The target was a DivIVA domain-containing protein from Microbacterium, possibly a single domain of it. The site comprised two helical stretches, one rich in aspartate, and neighbouring loops. The binder was a 112-residue nanobody, numbered sequentially like the target rather than by an antibody scheme.

Target sequence: MTGSGGLTAAEVAGARIPVRRLGSRYDIADVDRFLNECRATLEAWERARATATGLSAGDVATTSFGSPRGFTPGYDADAVDDLLDRIVVRLRELAG

Starting nanobody: EVQLVESGGGLVQAGGSLRLSCVASGITSGIYRMAWYRQPPGNERDWVATITRGFIFYADSVKGRFTVSRDNAKNTLYLQMNSLEPEDTATYYCWDNRRQIWGQGTLVTVSS

Predicted structure:
């Protein structure tokens, strides 16, 4: 249960995001790279290294990704957005 | 093609209120990740607030004074600004995060 403790670096690393060929999608490489930065940021907080220069809640709230064209596979945009929202909430909790 | 048009800007006295609108045309899957930004004169564009499917996030500088809302029937995003201060003077822009497009902006001037 991740109630008041919130989302963990491990949960971000283990997230399984649906892949789509149609509809609103994000570029897989863009999302993977950014989520790895999110994981590293959360991991730094978890190790009590509060001086980490990782992402702020604002950085995550304002990030955007490329969108594949045609039938090129991409991550489901709703699922990515939902995960980013959880990350924003967690980062705000950690920063006070 | 999605287009964003802001309106509702103008001159207002400090302590006053103003409601901005951003009409989004061509949206077929709803308004899910959109934002308000502002650009004070001579400065860079600053984030104000983001609305997602389940959350609204605010910059610390506007928390408690500004409120974002959405009217899906009109494909319109709103920014209610209360307790306005001269430092809120800026051109306010609507941003569609998924499509990476900006509106043209609406000027808000707050006089002391």
């Amino acid at each position: 249960m991740t109630g008041s403790g919130g989302l963990t670096a491990a949960e971000v690393a283990g997230a399984r995001i649906p892949v789509r060929r149609l509809g609103s999608r994000y570029d897989i490489a863009d999302v993977d790279r950014f989520l790895n930065e999110c994981r590293a940021t959360l991991e730094a907080w978890e190790r009590a290294r509060a001086t980490a220069t990782g992402l702020s809640a604002g950085d995550v709230a304002t990030t955007s990704f490329g969108s594949p064209r045609g039938f090129t596979p991409g991550y489901d945009a709703d699922a990515v957005d939902d995960l980013l929202d959880r990350i924003v909430v967690r980062l705000r909790e950690l920063a006070g | 093609e999605v287009q964003l048009v802001e309106s509702g800007g103008g001159l207002v006295q400090a302590g006053g209120s103003l409601r901005l609108s951003c009409v989004a045309s061509g949206i077929t899957s709803g308004i899910y990740r959109m934002a308000w930004y502002r650009q004070p004169p001579g400065n860079e564009r600053d984030w104000v607030a983001t609305i997602t499917r389940g959350f609204i996030f605010y910059a610390d500088s506007v928390k408690g004074r500004f409120t974002v809302s959405r009217d899906n029937a009109k494909n319109t995003l709103y920014l209610q600004m209360n307790s306005l201060e001269p430092e809120d003077t800026a051109t306010y822009y609507c941003w569609d995060n998924r499509r990476q497009i900006w509106g043209q902006g609406t000027l808000v001037t707050v006089s002391s």

All structures and outcomes were computed, and nothing was measured in a laboratory. Each step applied swaps to the nanobody and was compared with the incumbent, the best design so far.

## Step 1: G30F, N97P, Q100N

In CDR3, N97 and Q100 flanked target S64, hydrogen-bonding to the backbone of target T63 and F65 respectively. G30 (CDR1) had no stable contact. When these swaps were introduced, predicted binding declined sharply. P97 only grazed the loop, while F30 and N100 made no lasting contact. Proline cannot donate a hydrogen bond and asparagine is shorter than glutamine, which probably loosened the grip.

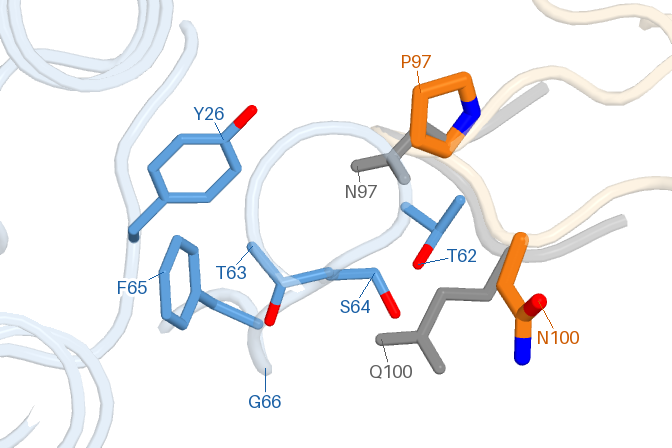
N97P and Q100N beside target T63, S64 and F65, with old side chains gray, new ones orange and target residues blue. Each close-up shows one of several predicted models, with close polar atoms joined by dashes; the discussion ignores those that don't recur across predictions.

## Step 2: F57G, R98V

F57 (CDR2) lay against target D85 and V88. R98 (CDR3) contacted target Y26 and A77 and formed salt bridges with D78 and D81. The models suggested that the swaps greatly weakened binding. No reliable placement emerged, plausibly because an aromatic surface and a positive charge disappeared together.

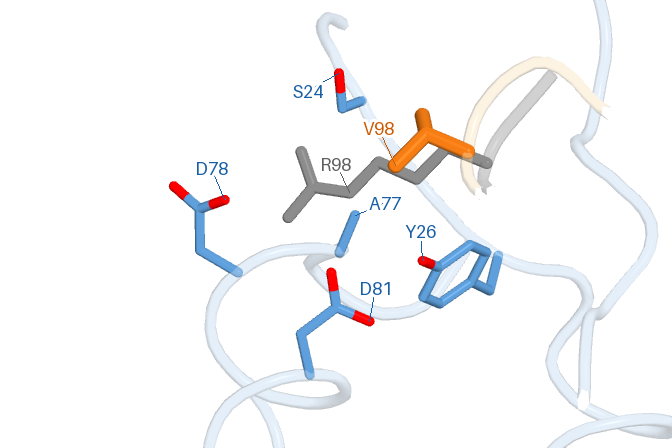
R98V near target Y26, D78 and D81, overlaid on the incumbent's pose.

## Step 3: G54R, R98V

G54 (CDR2) brushed target D85, and R98 paired with target D78 and D81. For this variant, the interface was predicted to bind far worse. R54 merely skimmed target D82 and D85. V98 touched target S24, Y26 and S67, but its missing salt bridges probably cost more.

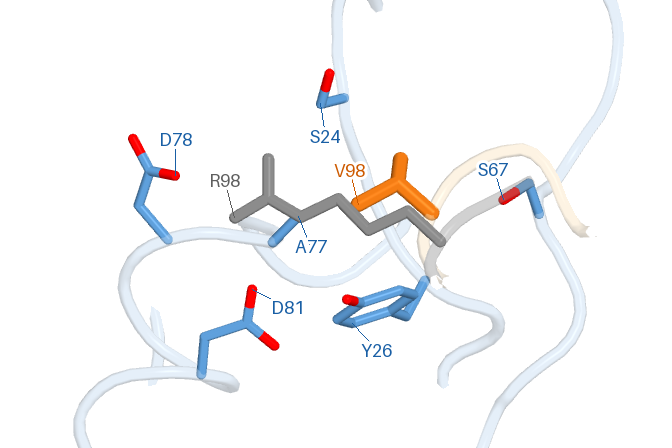
R98V among target S24, Y26, S67, D78 and D81.

## Step 4: R33Y, R53N

R33 (CDR1) bonded to the backbone of target V60 and A61, lay against D81 and paired with D85. R53 (CDR2) touched target D78 and paired with D82. Relative to the incumbent, the swaps strongly disfavored the modelled complex. The nanobody's position became uncertain, perhaps because two charges facing the acidic helix were gone.

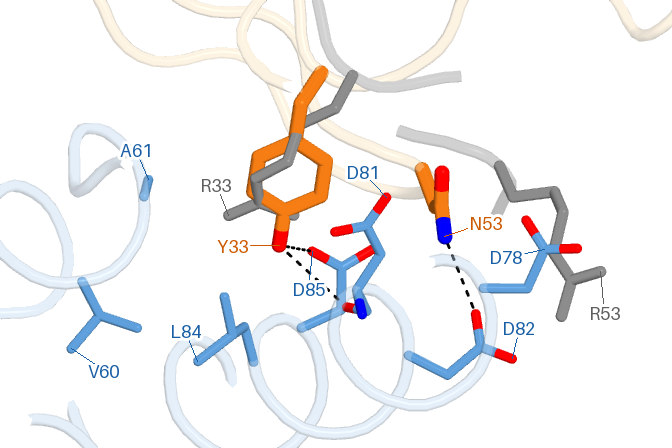
R33Y and R53N near target D78, D81, D82 and D85.

## Step 5: R33G, R98H, Q100H

R33 and R98 held target D78, D81 and D85 between them, while Q100 met target S64 and F65. With these swaps, predicted binding fell steeply. No dependable complex was obtained. Neither glycine nor a mostly neutral histidine was likely to replace arginine's salt bridges.

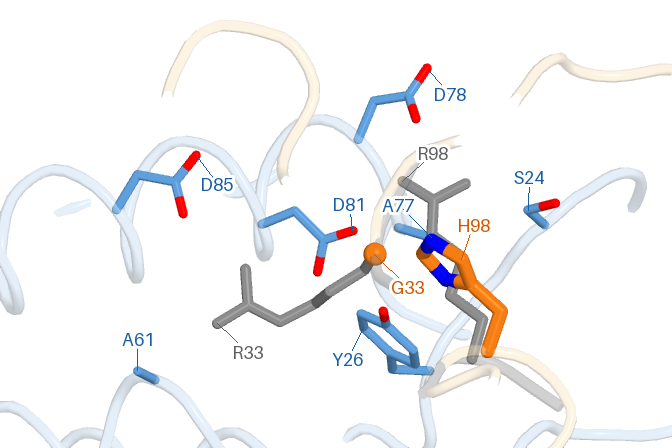
R98H and R33G near target D78, D81 and D85, overlaid on the incumbent's pose.

## Step 6: F57A, Y58L, N97S

F57 covered target D85 and V88, the backbone of Y58 (CDR2) bonded to target R92, and N97 met target T63 and S64. The computed verdict was much weaker binding. The binding geometry was unresolved; smaller side chains may have left too little contact at both ends of the site.

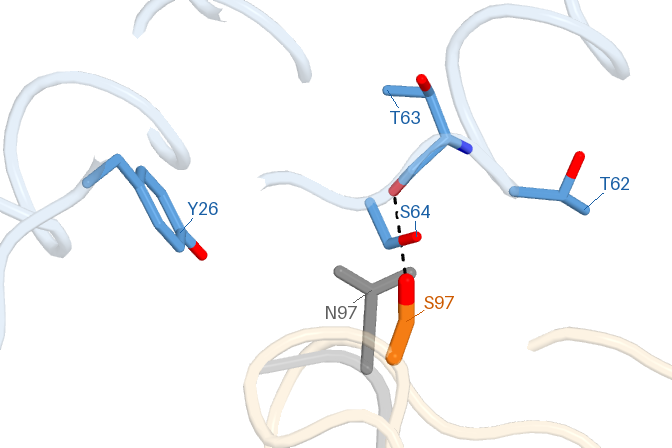
N97S beside target T62, T63 and S64.

## Step 7: R33K, G54I

R33 linked the target's V60 and A61 backbone to D85, which G54 scarcely reached. This variant was predicted to bind worse. I54 settled against target D85, but K33 made only a hydrogen bond to the target's T63 backbone. Lysine kept the charge yet apparently could not reproduce arginine's branched bonding.

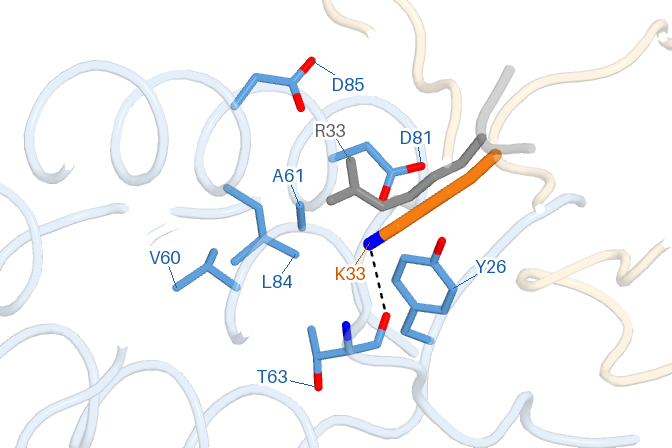
R33K among target V60, A61, T63 and D85.

## Step 8: S29R, R33K, R53P

S29 (CDR1) grazed target S24, while R33 and R53 paired with target D85 and D82 respectively. Against the incumbent, complex formation looked far less favorable in the models. No trustworthy arrangement was found. Proline removed a charge and may have distorted CDR2, compounding the change at 33.

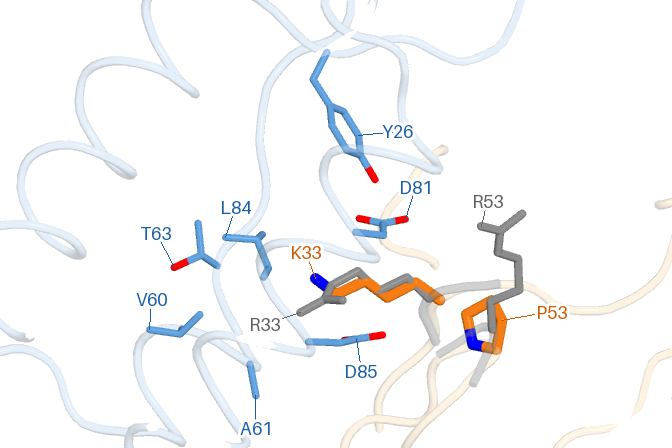
R33K and R53P with target A61, D81 and D85.

## Step 9: F55Y, I56T, N97F

In CDR2, F55 rested on target D85 and V89, and I56 had no stable contact. N97 met target T63 and S64. When these swaps were introduced, predicted binding improved, and all three were kept. Y55 retained the same partners, T56 stayed free, and F97 spread across target T62, T63 and S64. Binder T50 and Q100 gained hydrogen bonds to target A61 and S64 respectively. The broader cover from F97 was a plausible, though not isolated, cause.

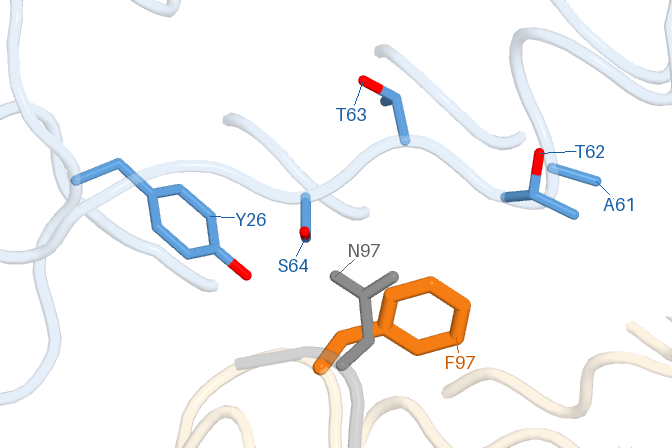
N97F against target T62, T63 and S64.

## Step 10: Y32L, Q100R

Y32 (CDR1) lacked a steady partner, and Q100 bonded to target S64. The models indicated stronger binding, and this variant became the incumbent. R100 kept that bond and also lay against target F65, while L32 brushed target D78. The longer arginine may have outweighed binder R33's loss of its bonds to target V60 and A61.

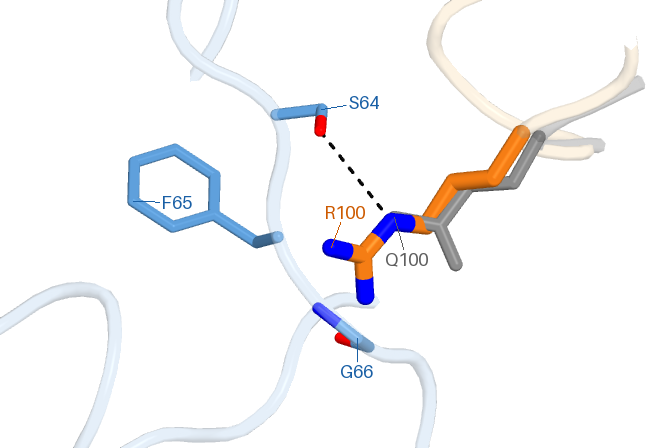
Q100R beside target S64, F65 and G66.

## Step 11: Y55F, F97Y, R98E

Y55 rested on target D85 and V89, F97 covered target T62 to S64, and R98 paired with target D78 and D81. For this variant, predicted binding was far worse. F55 added target V88 and R92, but Y97 kept only T62, and binder R33 lost its salt bridge. E98 placed a negative charge beside target D78 and D81, making repulsion the likeliest cause.

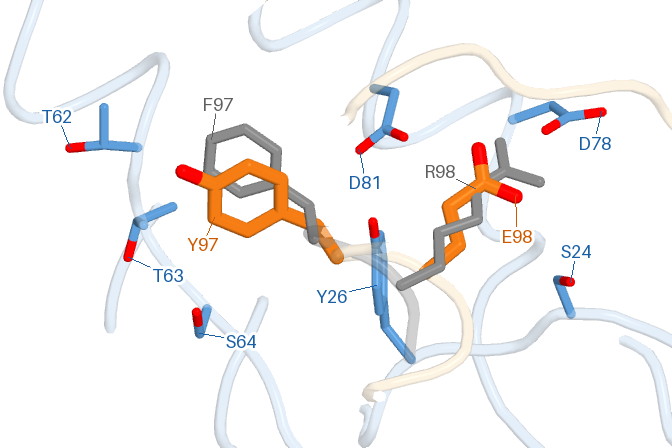
R98E and F97Y near target T62, T63, D78 and D81.

## Step 12: R33K, F97W

R33 touched target D81 and paired with D85, while F97 covered target T62 to S64. Relative to the incumbent, the swaps heavily disfavored the predicted complex. K33 paired with target D81 instead, and W97 kept the same partners. Binder T50 and F57 lost target A61, though Y58 and D60 gained target R92. Lysine or the bulkier ring may have shifted the fit.

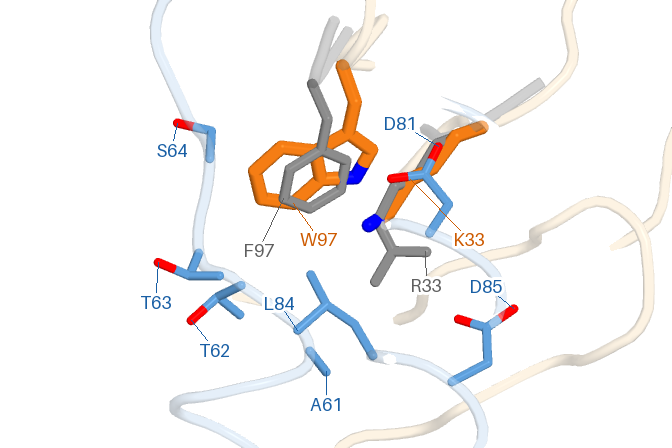
F97W and R33K near target T62, T63, S64, D81 and D85.

## Step 13: I31L, L32Q, G54R

I31 (CDR1) and G54 made no consistent contact, and L32 brushed target D78. With these swaps, predicted binding improved, and all three were carried forward. L31 and Q32 had no steady partners, whereas R54 formed a salt bridge with target D82, the probable gain. The same swap had accompanied a large decline in step 3, where R98 was absent and that bridge did not form.

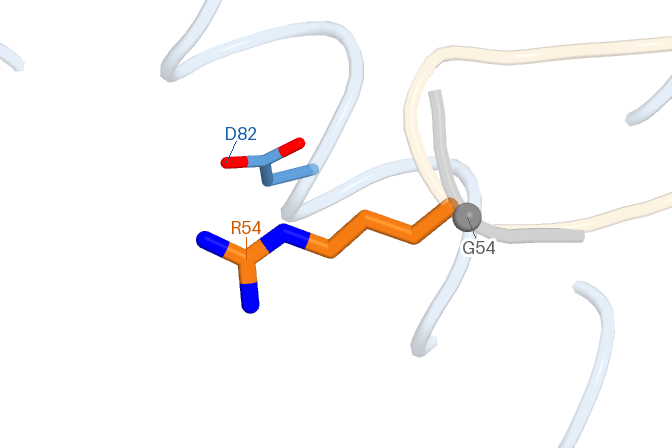
G54R beside target D82.

## Step 14: R53T, F57I

R53 paired with target D78 and D82, and F57 spanned target A61, D85, V88 and V89. The calculations pointed to greatly weakened binding. T53 lost contact, and I57 touched only the target's A57. Both the lost charge and the lost ring probably mattered.

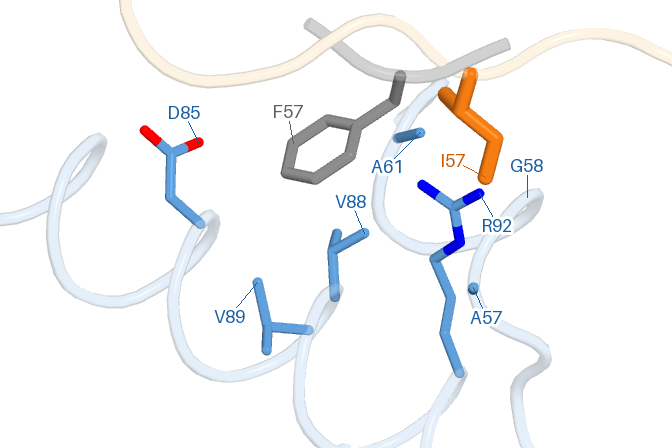
F57I among target A57, A61, D85, V88 and V89.

## Step 15: Y55T, Y58F

Y55 lay on target D85 and V89, and Y58 had no lasting contact by this stage. The variant was predicted to bind about the same and was not adopted. T55 only skimmed target D85, but the F58 backbone bonded to target R92 and binder R54 leaned on target D82. Either the ring at 55 was dispensable or these gains compensated.

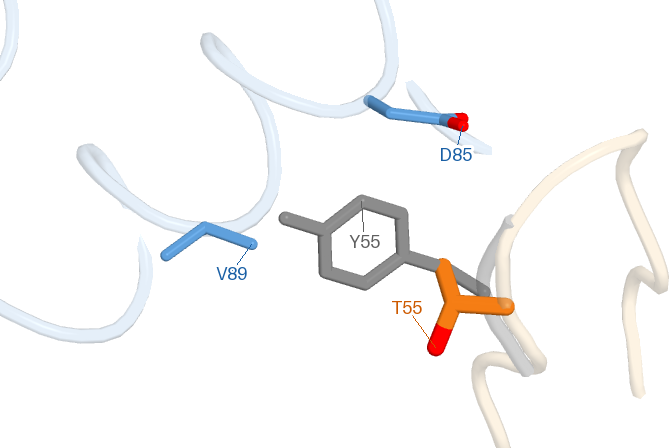
Y55T near target D85 and V89.

## Step 16: F57Y, Y58F, R100D

F57 spanned both target helices, Y58 was free, and R100 held target S64 and F65. Compared with the incumbent, the modelled complex was strongly disfavored. Y57 bonded to target D85 but lost V89, F58 grazed target R92, and D100 disengaged. Binder R33 lost its bridge to target D85. The new hydroxyl may have competed for that aspartate, while the short, acidic D100 probably suited this target poorly.

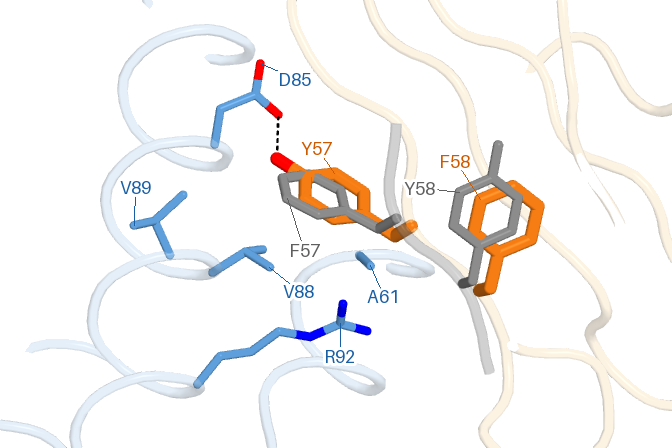
F57Y and Y58F near target D85, V88, V89 and R92.

## Step 17: T52L, Y55L

T52 (CDR2) hydrogen-bonded to target D85, and Y55 rested on target D85 and V89. When these swaps were introduced, predicted binding dropped sharply. L52 contacted target A61, D85 and V88, and L55 met target V88 and V89. However, binder R33 lost its salt bridge, and framework W47 left target A61 and T62. Since position 55 had tolerated threonine, replacing D85's polar partner at 52 with a bulky nonpolar group was the likelier cause.

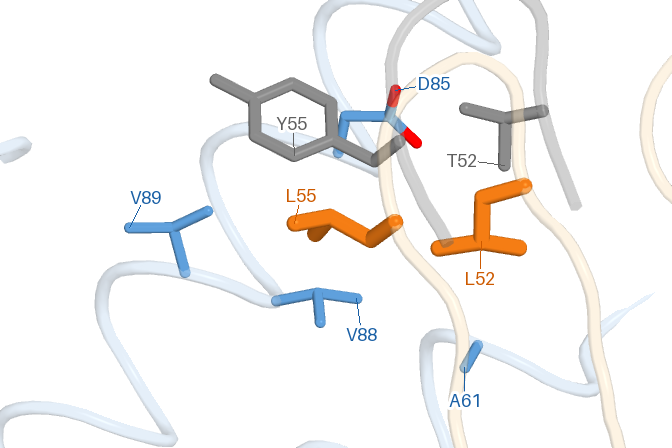
Y55L and T52L near target A61, D85, V88 and V89.

## Overall result

The best design came from step 13 and carried I31L, Y32Q, G54R, F55Y, I56T, N97F and Q100R. Its interface was modelled with confidence, and it was predicted to bind far better than the starting nanobody.

Final nanobody: EVQLVESGGGLVQAGGSLRLSCVASGITSGLQRMAWYRQPPGNERDWVATITRRYTFYADSVKGRFTVSRDNAKNTLYLQMNSLEPEDTATYYCWDFRRRIWGQGTLVTVSS

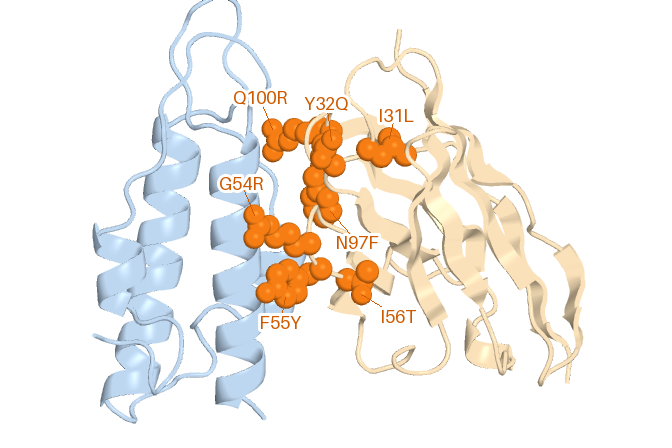
The whole final complex, with the target pale blue, the binder pale orange and side chains differing from the start as orange spheres.

The predictions favored arginines at binder positions 33, 53, 54 and 98, facing target D78, D81, D82 and D85, with a small hydrogen-bonding threonine at 52. They favored phenylalanine at 57 across the two helices, with W47 and T50 beside target A61. Along the target's T62 to F65 stretch, they favored phenylalanine at 97 and arginine at 100. Position 55 appeared more tolerant.

Because swaps always came in groups, individual roles remained inferences. Within that limit, the predictions argued against removing the arginines, substituting lysine at 33, placing acidic side chains at 98 or 100, putting a bulky nonpolar residue at 52, or exchanging either phenylalanine, even for another aromatic residue.